# Fitting a nanobody to the helices of VPS37

The target is a VPS37 C-terminal domain-containing protein from *Caenorhabditis*, possibly just one domain of it. Its binding site is mostly helical, with hydrophobic side chains bordered by acidic ones and a neighboring loop.

Target sequence: MATQLEAMHMELARMDQELADLEVQLVDAHNDFDEFVGDFIDRGLPIQEGDFPDFLEHVDRIITLKERQNALEDRKAALERRVSDSCLVSPCPRLF

Starting nanobody: QVQLVESGGGLVQAGGSLRLSCAASGRTSDLAIMGWFRQAQGKEREFVATILLLDGTEYYTNSVKGRFTISRDDATNTVYLQMNSLKPEDTAIYYCAANDREHLRYGEAPGTFQYWGQGTQVTVSS

Backbone model:
């Protein structure tokens, strides 16, 4: 029981580290897209249909990372509920 | 299959405002990105503004930043472009475009927007 609960808390901590890593990658992906747009601004050029493949590559990277983040957040929430339910097997002090 | 219909274009004096609407219908649940593009007479179609539908992140071309605002209404699958402080240089046909998640992920062909509206004319007089 206690060892199983300790393992769940360790998994939650690992998920938090993964979420932090994904957030860094999302920030990097947004910065890269901002630089892509900024290069056109610096050159005085519009982003045109010939540029859409590169444009959409940036979008795909951002969407992929956000989907991974959302999926991990859902998995974390499910594990948090399982930890909370473990307190219902034996009396737990109410926390205020 | 998704259909996009633009509305709200028209003639307006410089400094004025217009609000464009893009209504999406059909299989809209997998849409990942919607945006606005414009084509002036004799020029290639260019990016104006986009919104990432998963998290609401907005991107703008520099010439419209601070003047144009993209927004969405999830209940009606409609994206808007609020255009303020309009300039004659904003005169163009404005197109709505969208992609779903599948077309973004399976980019074996050069990426492009899968769905386009018919366009709505915006004319800004000096």
């Amino acid at each position: 029981m206690a060892t199983q609960l300790e393992a769940m808390h360790m998994e939650l901590a690992r998920m938090d580290q993964e979420l932090a890593d994904l957030e860094v990658q999302l920030v990097d992906a947004h910065n890269d897209f901002d630089e892509f747009v900024g290069d056109f601004i610096d050159r005085g050029l519009p982003i045109q249909e010939g540029d859409f493949p590169d444009f959409l590559e940036h979008v795909d990277r951002i969407i992929t990372l956000k989907e991974r983040q959302n999926a991990l957040e859902d998995r974390k929430a499910a594990l948090e509920r399982r930890v909370s339910d473990s307190c219902l097997v034996s009396p737990c002090p109410r926390l205020f | 299959q998704v259909q996009l219909v633009e509305s709200g274009g028209g003639l307006v004096q410089a400094g004025g405002s217009l609000r464009l609407s893009c209504a999406a219908s059909g299989r809209t649940s997998d849409l990942a990105i919607m945006g606005w593009f414009r084509q002036a007479q004799g020029k290639e179609r260019e990016f104006v503004a986009t919104i990432l539908l998963l998290d609401g992140t907005e991107y703008y071309t520099n010439s419209v930043k601070g003047r144009f605002t993209i927004s969405r209404d999830d209940a009606t699958n409609t994206v808007y472009l609020q255009m303020n402080s309009l300039k004659p240089e904003d005169t163009a046909i404005y197109y709505c475009a969208a992609n779903d998640r599948e077309h973004l992920r399976y980019g074996e062909a050069p990426g492009t927007f899968q769905y386009w509206g018919q366009g709505t004319q915006v004319t800004v007089s000096s």

Every structure and binding effect here is computed, with nothing measured at the bench. Numbering runs sequentially along each chain, without an antibody scheme.

The nanobody meets the target through its framework and three variable loops, CDR1, CDR2 and CDR3. All mutations are in the nanobody. Each mutant is compared with the baseline, the best design so far, and only improvements carry forward.

## CDR2 and the edges of the site

Is the mutant combining leucine 54 to alanine, arginine 101 to serine and arginine 105 to leucine worth pursuing for binding?

Prediction: Not for binding; it's about unchanged. In CDR2, Ala54 keeps target Lys66 but loses Ile63 and Glu67. Both CDR3 salt bridges to target Glu67 disappear, perhaps offset by Ser101 hydrogen-bonding to it and Leu105 resting against target Glu57 and Asp60.

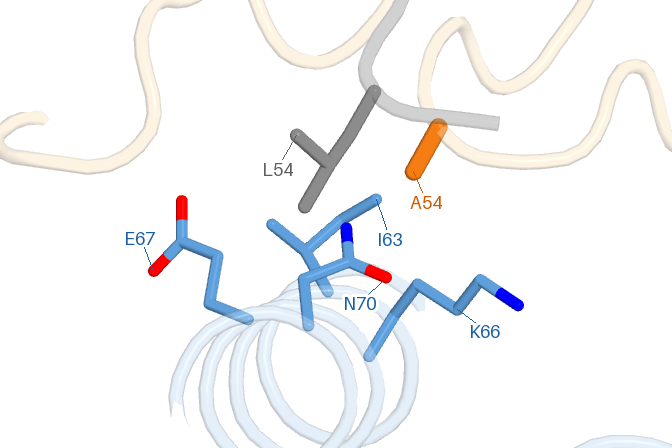
Leucine 54 (gray) to alanine (orange), with target Ile63, Lys66 and Glu67 in blue. The close-ups each come from a single predicted structure, whose polar contacts are dashed; the description keeps to bonds found in a majority of the models.

Does combining leucine 52 to alanine, aspartate 55 to asparagine and tyrosine 59 to phenylalanine do anything to binding?

Prediction: Yes, it weakens it greatly. The mutant cannot be placed reliably. These CDR2 changes shorten a side chain touching target Val59 and Ile62 and remove the hydroxyl available to bond with target His30; either could matter.

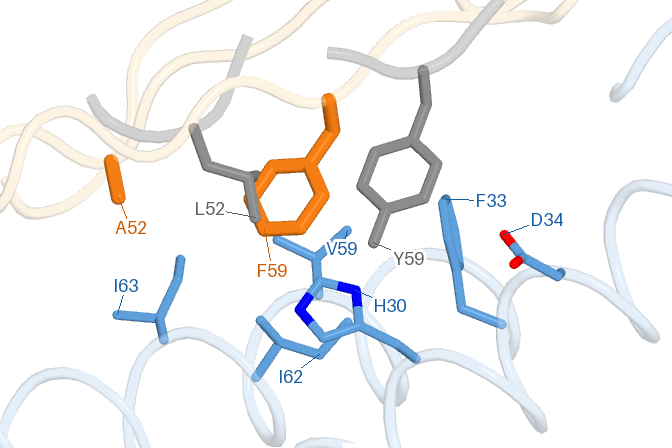
Tyrosine 59 to phenylalanine and leucine 52 to alanine, near target His30, Phe33 and Ile62.

Which direction does binding move with leucine 52 to tyrosine?

Prediction: Downward. No dependable arrangement emerges, but an aromatic ring may be too bulky where leucine meets target Val59 and Ile62.

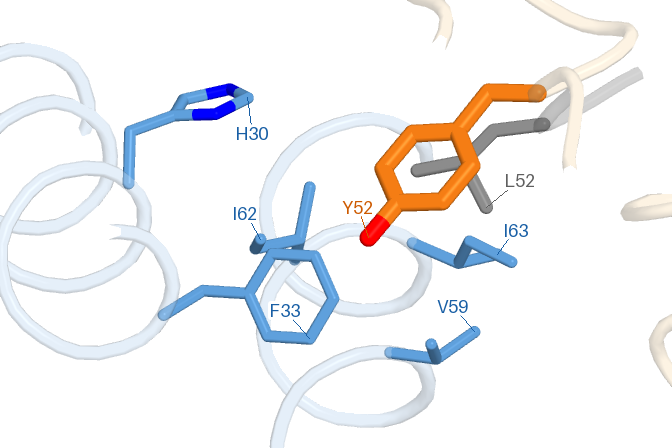
Leucine 52 to tyrosine, near target Val59 and Ile62.

## CDR3 along the helix

True or false: glycine 111 to glutamine would cost the nanobody some binding.

Prediction: False; it gains binding, and this mutant becomes the baseline. Glycine only grazes the target, whereas glutamine has a side chain to lay against target Pro53. The nanobody's Arg101 also gains target Ile63, suggesting that CDR3 settles more snugly.

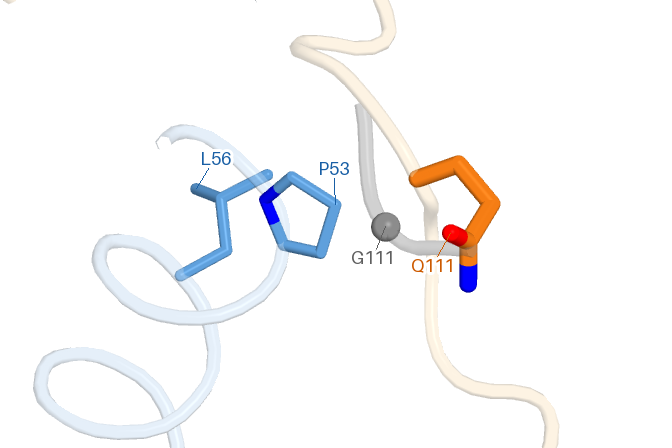
Glycine 111 to glutamine, beside target Pro53 and Leu56.

Is the mutant with asparagine 99 to threonine, leucine 104 to asparagine and threonine 112 to leucine worth pursuing?

Prediction: No, it binds far worse. Asn104 hydrogen-bonds to target Asp60 but gives up leucine's contact with Ile63, plausibly a poor exchange. Nanobody positions 99 and 112 make little contact before or after, though they could affect CDR3's shape.

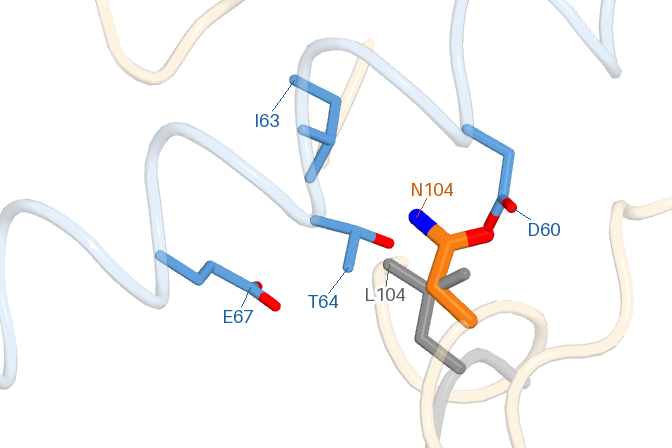
Leucine 104 to asparagine, near target Asp60 and Ile63.

Does threonine 112 to isoleucine do anything to binding at all?

Prediction: Yes, it weakens it. Threonine brushes target Phe52 and Leu56, and isoleucine only Leu56. Contacts elsewhere both come and go, leaving no clear explanation.

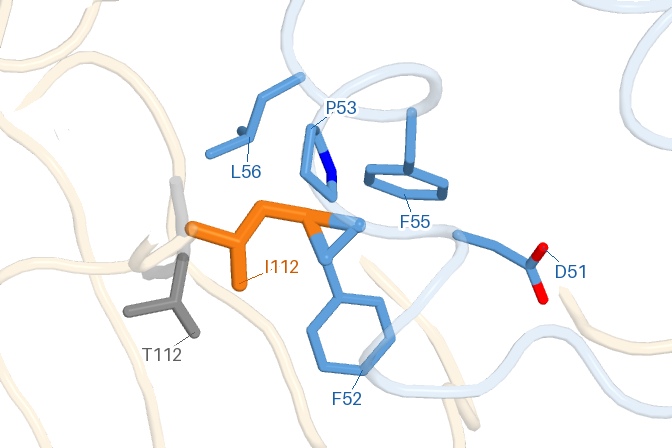
Threonine 112 to isoleucine, near target Phe52 and Leu56.

Which way does binding move with isoleucine 33 to asparagine, leucine 52 to isoleucine and proline 110 to arginine?

Prediction: Upward, and all three join the baseline. In CDR3, Arg110 keeps proline's contact with target Leu56 and adds a salt bridge to Asp60, which nanobody Arg101 now pairs with too. CDR1's Asn33 still touches target Val59, while Ile52 reaches target Ile63 as well as Ile62. Charge pairing may help, but no mutation can be credited alone.

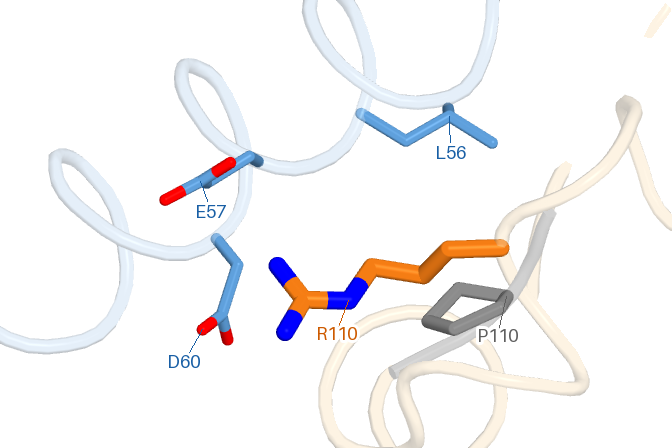
Proline 110 to arginine, beside target Leu56, Glu57 and Asp60.

## Where CDR1 and CDR2 land

True or false: leucine 54 to tryptophan, threonine 57 to aspartate and tyrosine 59 to glutamate would together cost binding.

Prediction: True, much is lost, and the binding geometry becomes uncertain. Baseline Tyr59 lies against target His30, Phe33 and Asp34. Removing its ring while bringing negative charges toward Asp34 may hurt, as may tryptophan's bulk beside target Lys66.

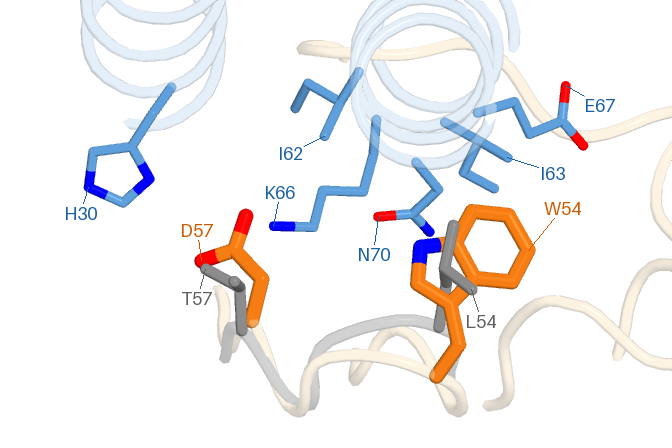
Leucine 54 to tryptophan and threonine 57 to aspartate, overlaid on the baseline pose near target His30 and Lys66.

Is the asparagine 33 to leucine mutant worth pursuing?

Prediction: No, it binds far worse. Both side chains touch target Val59, but nanobody Phe47, Thr50 and Tyr59 lose target Val37, Phe33 and Asp34, respectively. Leucine may shift how the whole nanobody sits, despite suiting its hydrophobic neighbor.

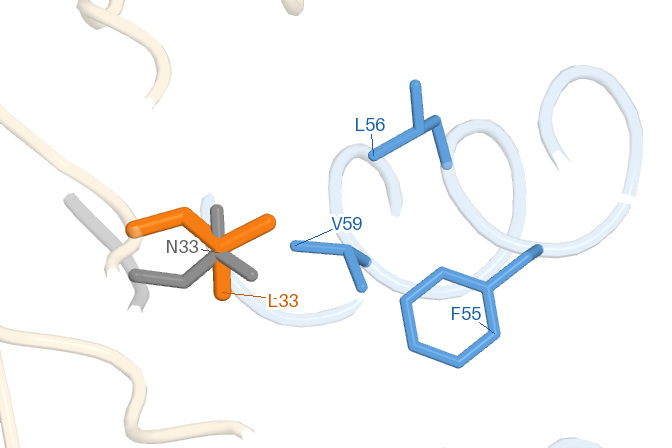
Asparagine 33 to leucine, near target Phe55, Leu56 and Val59.

## The hydrophobic patch and its acidic border

Does phenylalanine 113 to serine affect binding at all?

Prediction: Yes, it weakens it. This CDR3 ring covers target Phe52, Phe55 and Leu56. Small, polar serine scarcely reaches the patch, probably leaving hydrophobic surface poorly covered.

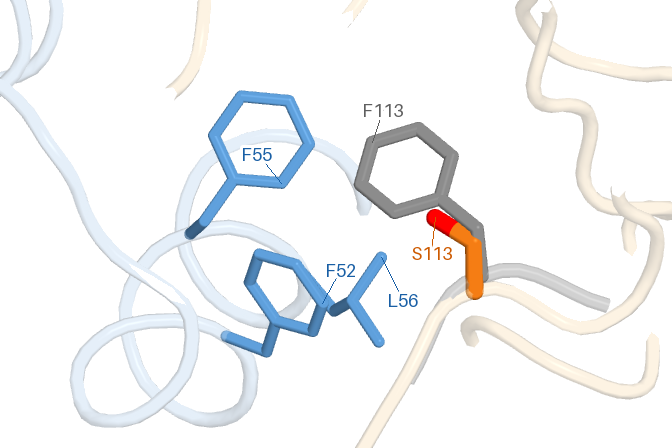
Phenylalanine 113 to serine, facing target Phe52, Phe55 and Leu56.

Where does binding go with arginine 101 to proline, histidine 103 to glutamine and phenylalanine 113 to histidine?

Prediction: Downward. Pro101 keeps target Ile63 but loses salt bridges to Asp60 and Glu67 and a hydrogen bond to Thr64. His113 loses target Phe52, and Gln103 gives up a faint touch on target Leu56. The cost may be spread across CDR3.

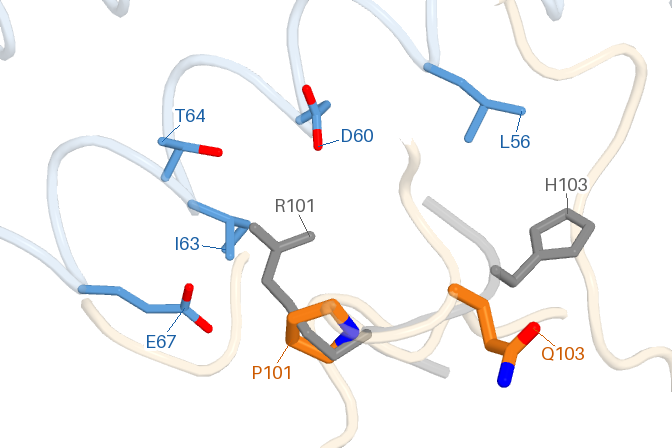
Arginine 101 to proline and histidine 103 to glutamine, near target Leu56, Asp60 and Glu67.

True or false: alanine 32 to valine, aspartate 55 to histidine and arginine 105 to lysine would sacrifice some binding.

Prediction: True, and the loss is large. In the baseline, CDR1's Ala32 skims target Ile63, Asp55 meets target Lys66, and Arg105 pairs with target Glu67. Without a trustworthy model of the mutant complex, the cause remains open.

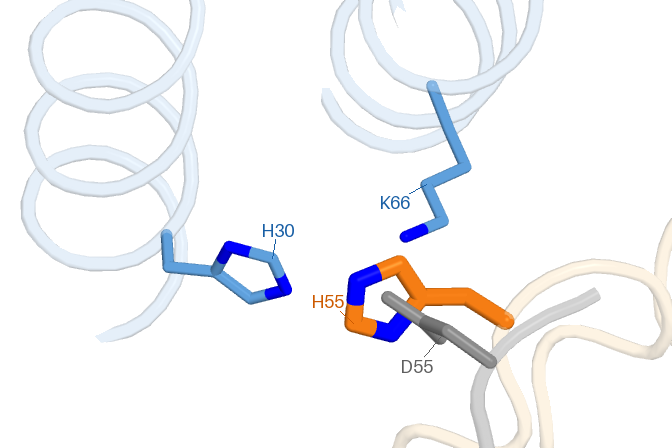
Aspartate 55 to histidine, near target His30 and Lys66.

Is it worth pursuing asparagine 33 to tyrosine with leucine 54 to asparagine and arginine 110 to asparagine?

Prediction: No, this mutant binds far worse. Tyr33 adds target Phe55 and Asn54 keeps target Lys66, but Asn110 loses the salt bridge to target Asp60. Nanobody Thr50 also leaves target Phe33 and Phe55, so the new ring may be displacing useful packing.

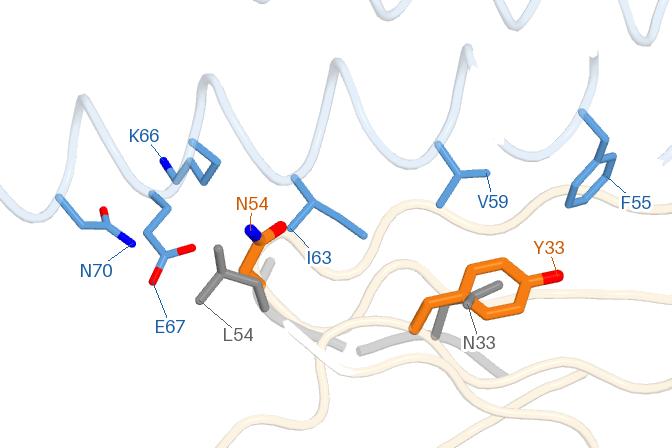
Leucine 54 to asparagine and asparagine 33 to tyrosine, near target Phe55, Val59 and Lys66.

Do alanine 32 to glutamate, leucine 54 to valine and leucine 104 to methionine do anything to binding?

Prediction: Yes, together they weaken it. Glu32 reaches target Ile63 but sits near target Glu67, where like charges may repel. Val54 retains target Lys66, while Met104 loses target Leu56 and nanobody Arg101 loses its bridge to target Asp60.

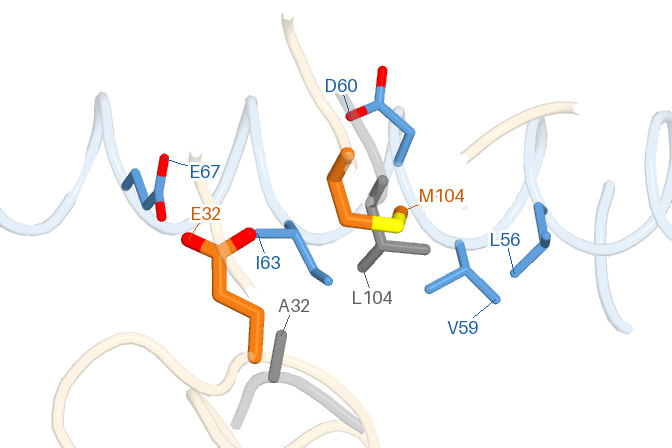
Leucine 104 to methionine and alanine 32 to glutamate, near target Leu56, Ile63 and Glu67.

Which direction does binding take with leucine 104 to tyrosine, arginine 110 to lysine and phenylalanine 113 to aspartate?

Prediction: Steeply downward, with no convincing placement on the target. All three original side chains touch target Leu56. Putting charged aspartate against that hydrophobic patch is one likely problem, though its effect isn't isolated.

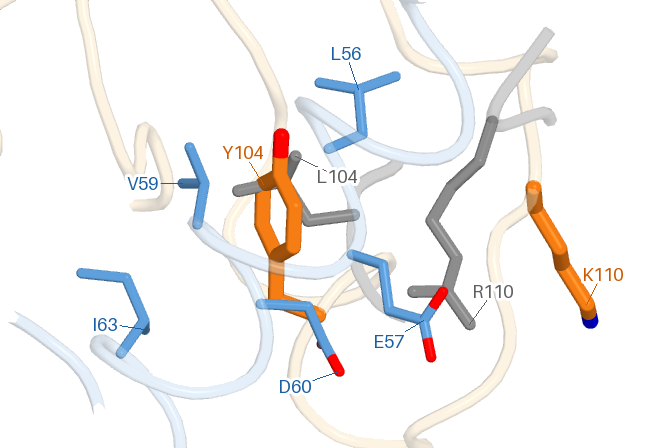
Leucine 104 to tyrosine and arginine 110 to lysine, near target Leu56, Val59 and Asp60.

True or false: phenylalanine 113 to leucine would cost some binding.

Prediction: False; binding is retained, and the baseline keeps phenylalanine. Leucine touches the same target residues, Phe52, Phe55 and Leu56. Set beside the serine result, this suggests that hydrophobic bulk matters here more than aromaticity.

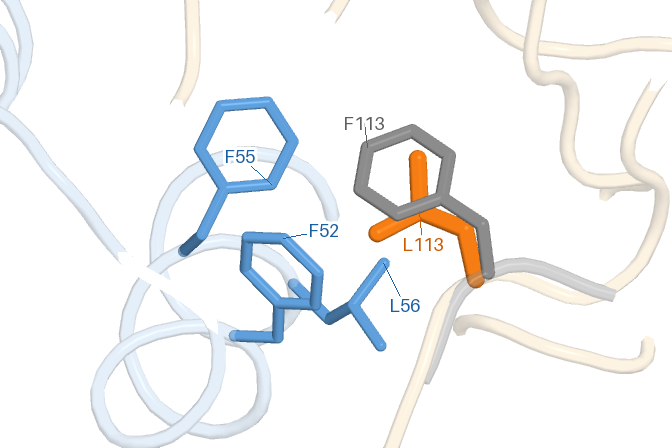
Phenylalanine 113 to leucine, facing target Phe52, Phe55 and Leu56.

Is the threonine 112 to tryptophan mutant worth pursuing?

Prediction: No, it binds worse. Where threonine hardly touches, tryptophan reaches target Phe36, Ile47, Phe52 and Phe55. However, framework residues Phe37, Glu44 and Arg45 lose packing with target Phe52, Gln48 and Glu49. The large ring appears to gain its contacts at the framework's expense.

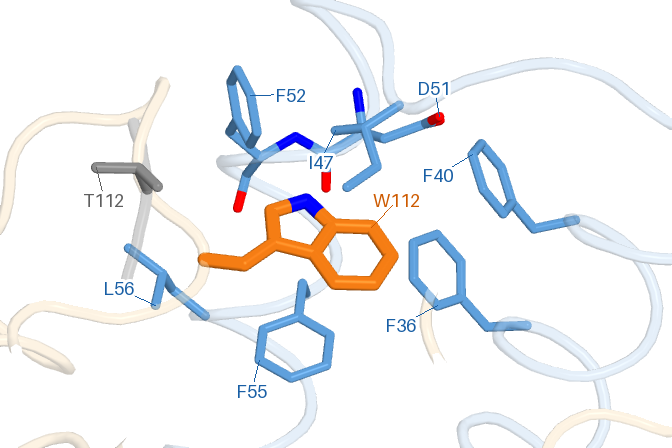
Threonine 112 to tryptophan near target Phe36, Ile47, Phe52 and Phe55, with the baseline overlaid on the new pose.

## Around the target's His30 and Glu67

Does combining tyrosine 59 to aspartate, arginine 101 to serine and arginine 105 to tyrosine change binding at all?

Prediction: Yes, it weakens it greatly, leaving the mutant's position unresolved. Both arginines pair with target Glu67, yet an earlier mutant tolerates their replacement. That casts suspicion on losing Tyr59 beside target His30, although the baseline and companion mutations differ.

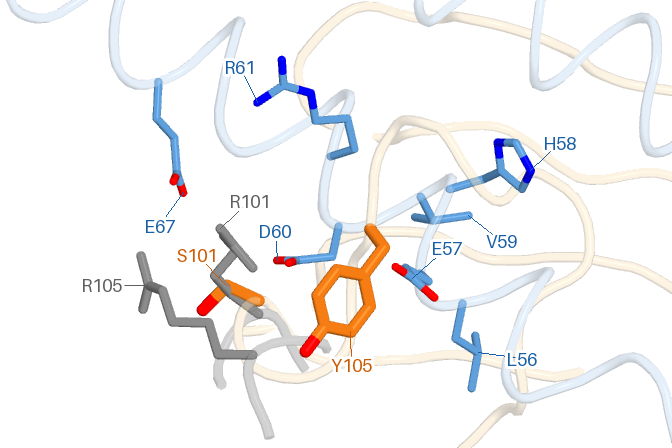
Arginine 101 to serine and arginine 105 to tyrosine, overlaid on the baseline pose near target Glu57, Asp60 and Glu67.

Which way does binding move with isoleucine 52 to leucine, threonine 57 to leucine and tyrosine 59 to threonine?

Prediction: Sharply downward. Within CDR2, Leu52 adds target Val59, and Leu57 settles against target His30 and Ile62. Thr59 keeps target Phe33 but loses Asp34 and the hydrogen bond to His30. The extra packing seems unable to replace what tyrosine provides.

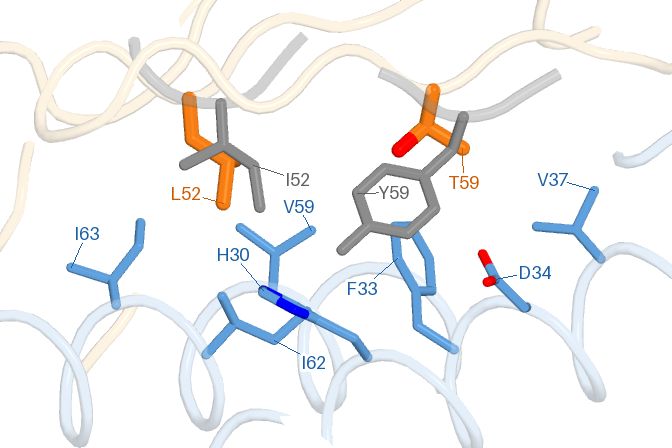
Tyrosine 59 to threonine and isoleucine 52 to leucine, near target His30, Phe33, Asp34 and Val59.

## The whole interface

The best design carries isoleucine 33 to asparagine, leucine 52 to isoleucine, proline 110 to arginine and glycine 111 to glutamine. It is predicted to bind far better than the starting nanobody, with a confidently modelled interface.

Final nanobody: QVQLVESGGGLVQAGGSLRLSCAASGRTSDLANMGWFRQAQGKEREFVATIILLDGTEYYTNSVKGRFTISRDDATNTVYLQMNSLKPEDTAIYYCAANDREHLRYGEARQTFQYWGQGTQVTVSS

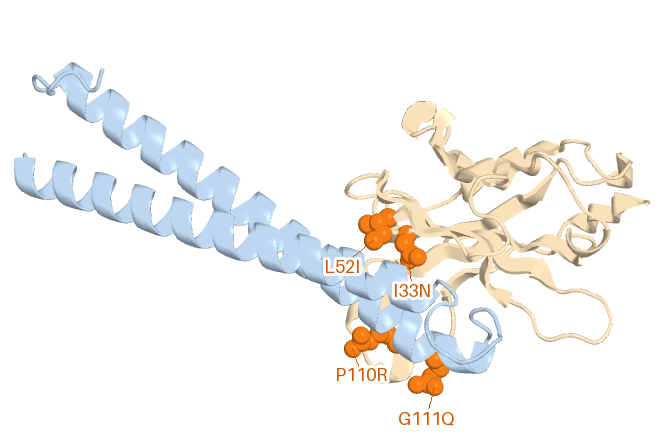
The final complex, with the target pale blue, the nanobody pale orange and its mutated side chains as orange spheres.

The predictions favor hydrophobic cover in the middle of the site. That means phenylalanine or leucine at nanobody position 113 over target Phe52, Phe55 and Leu56, with nanobody Leu104 and Ile52 further along the helix. Framework residues Phe37, Phe47 and Trp116 add packing, though they go untested.

Around that core, the favored nanobody has Gln111 against target Pro53, Asn33 beside target Val59, and Arg101 and Arg110 facing the target's acidic side chains. Tyr59 offers both a ring and a hydrogen bond; every mutant replacing it fares far worse, although each carries other mutations too.

The predictions discourage serine at nanobody position 113, leucine at 33, tyrosine at 52, larger hydrophobic replacements for Thr112, and probably new negative charges near the target's own. Above all, they favor side chains that add contact while leaving CDR2 and the framework seated.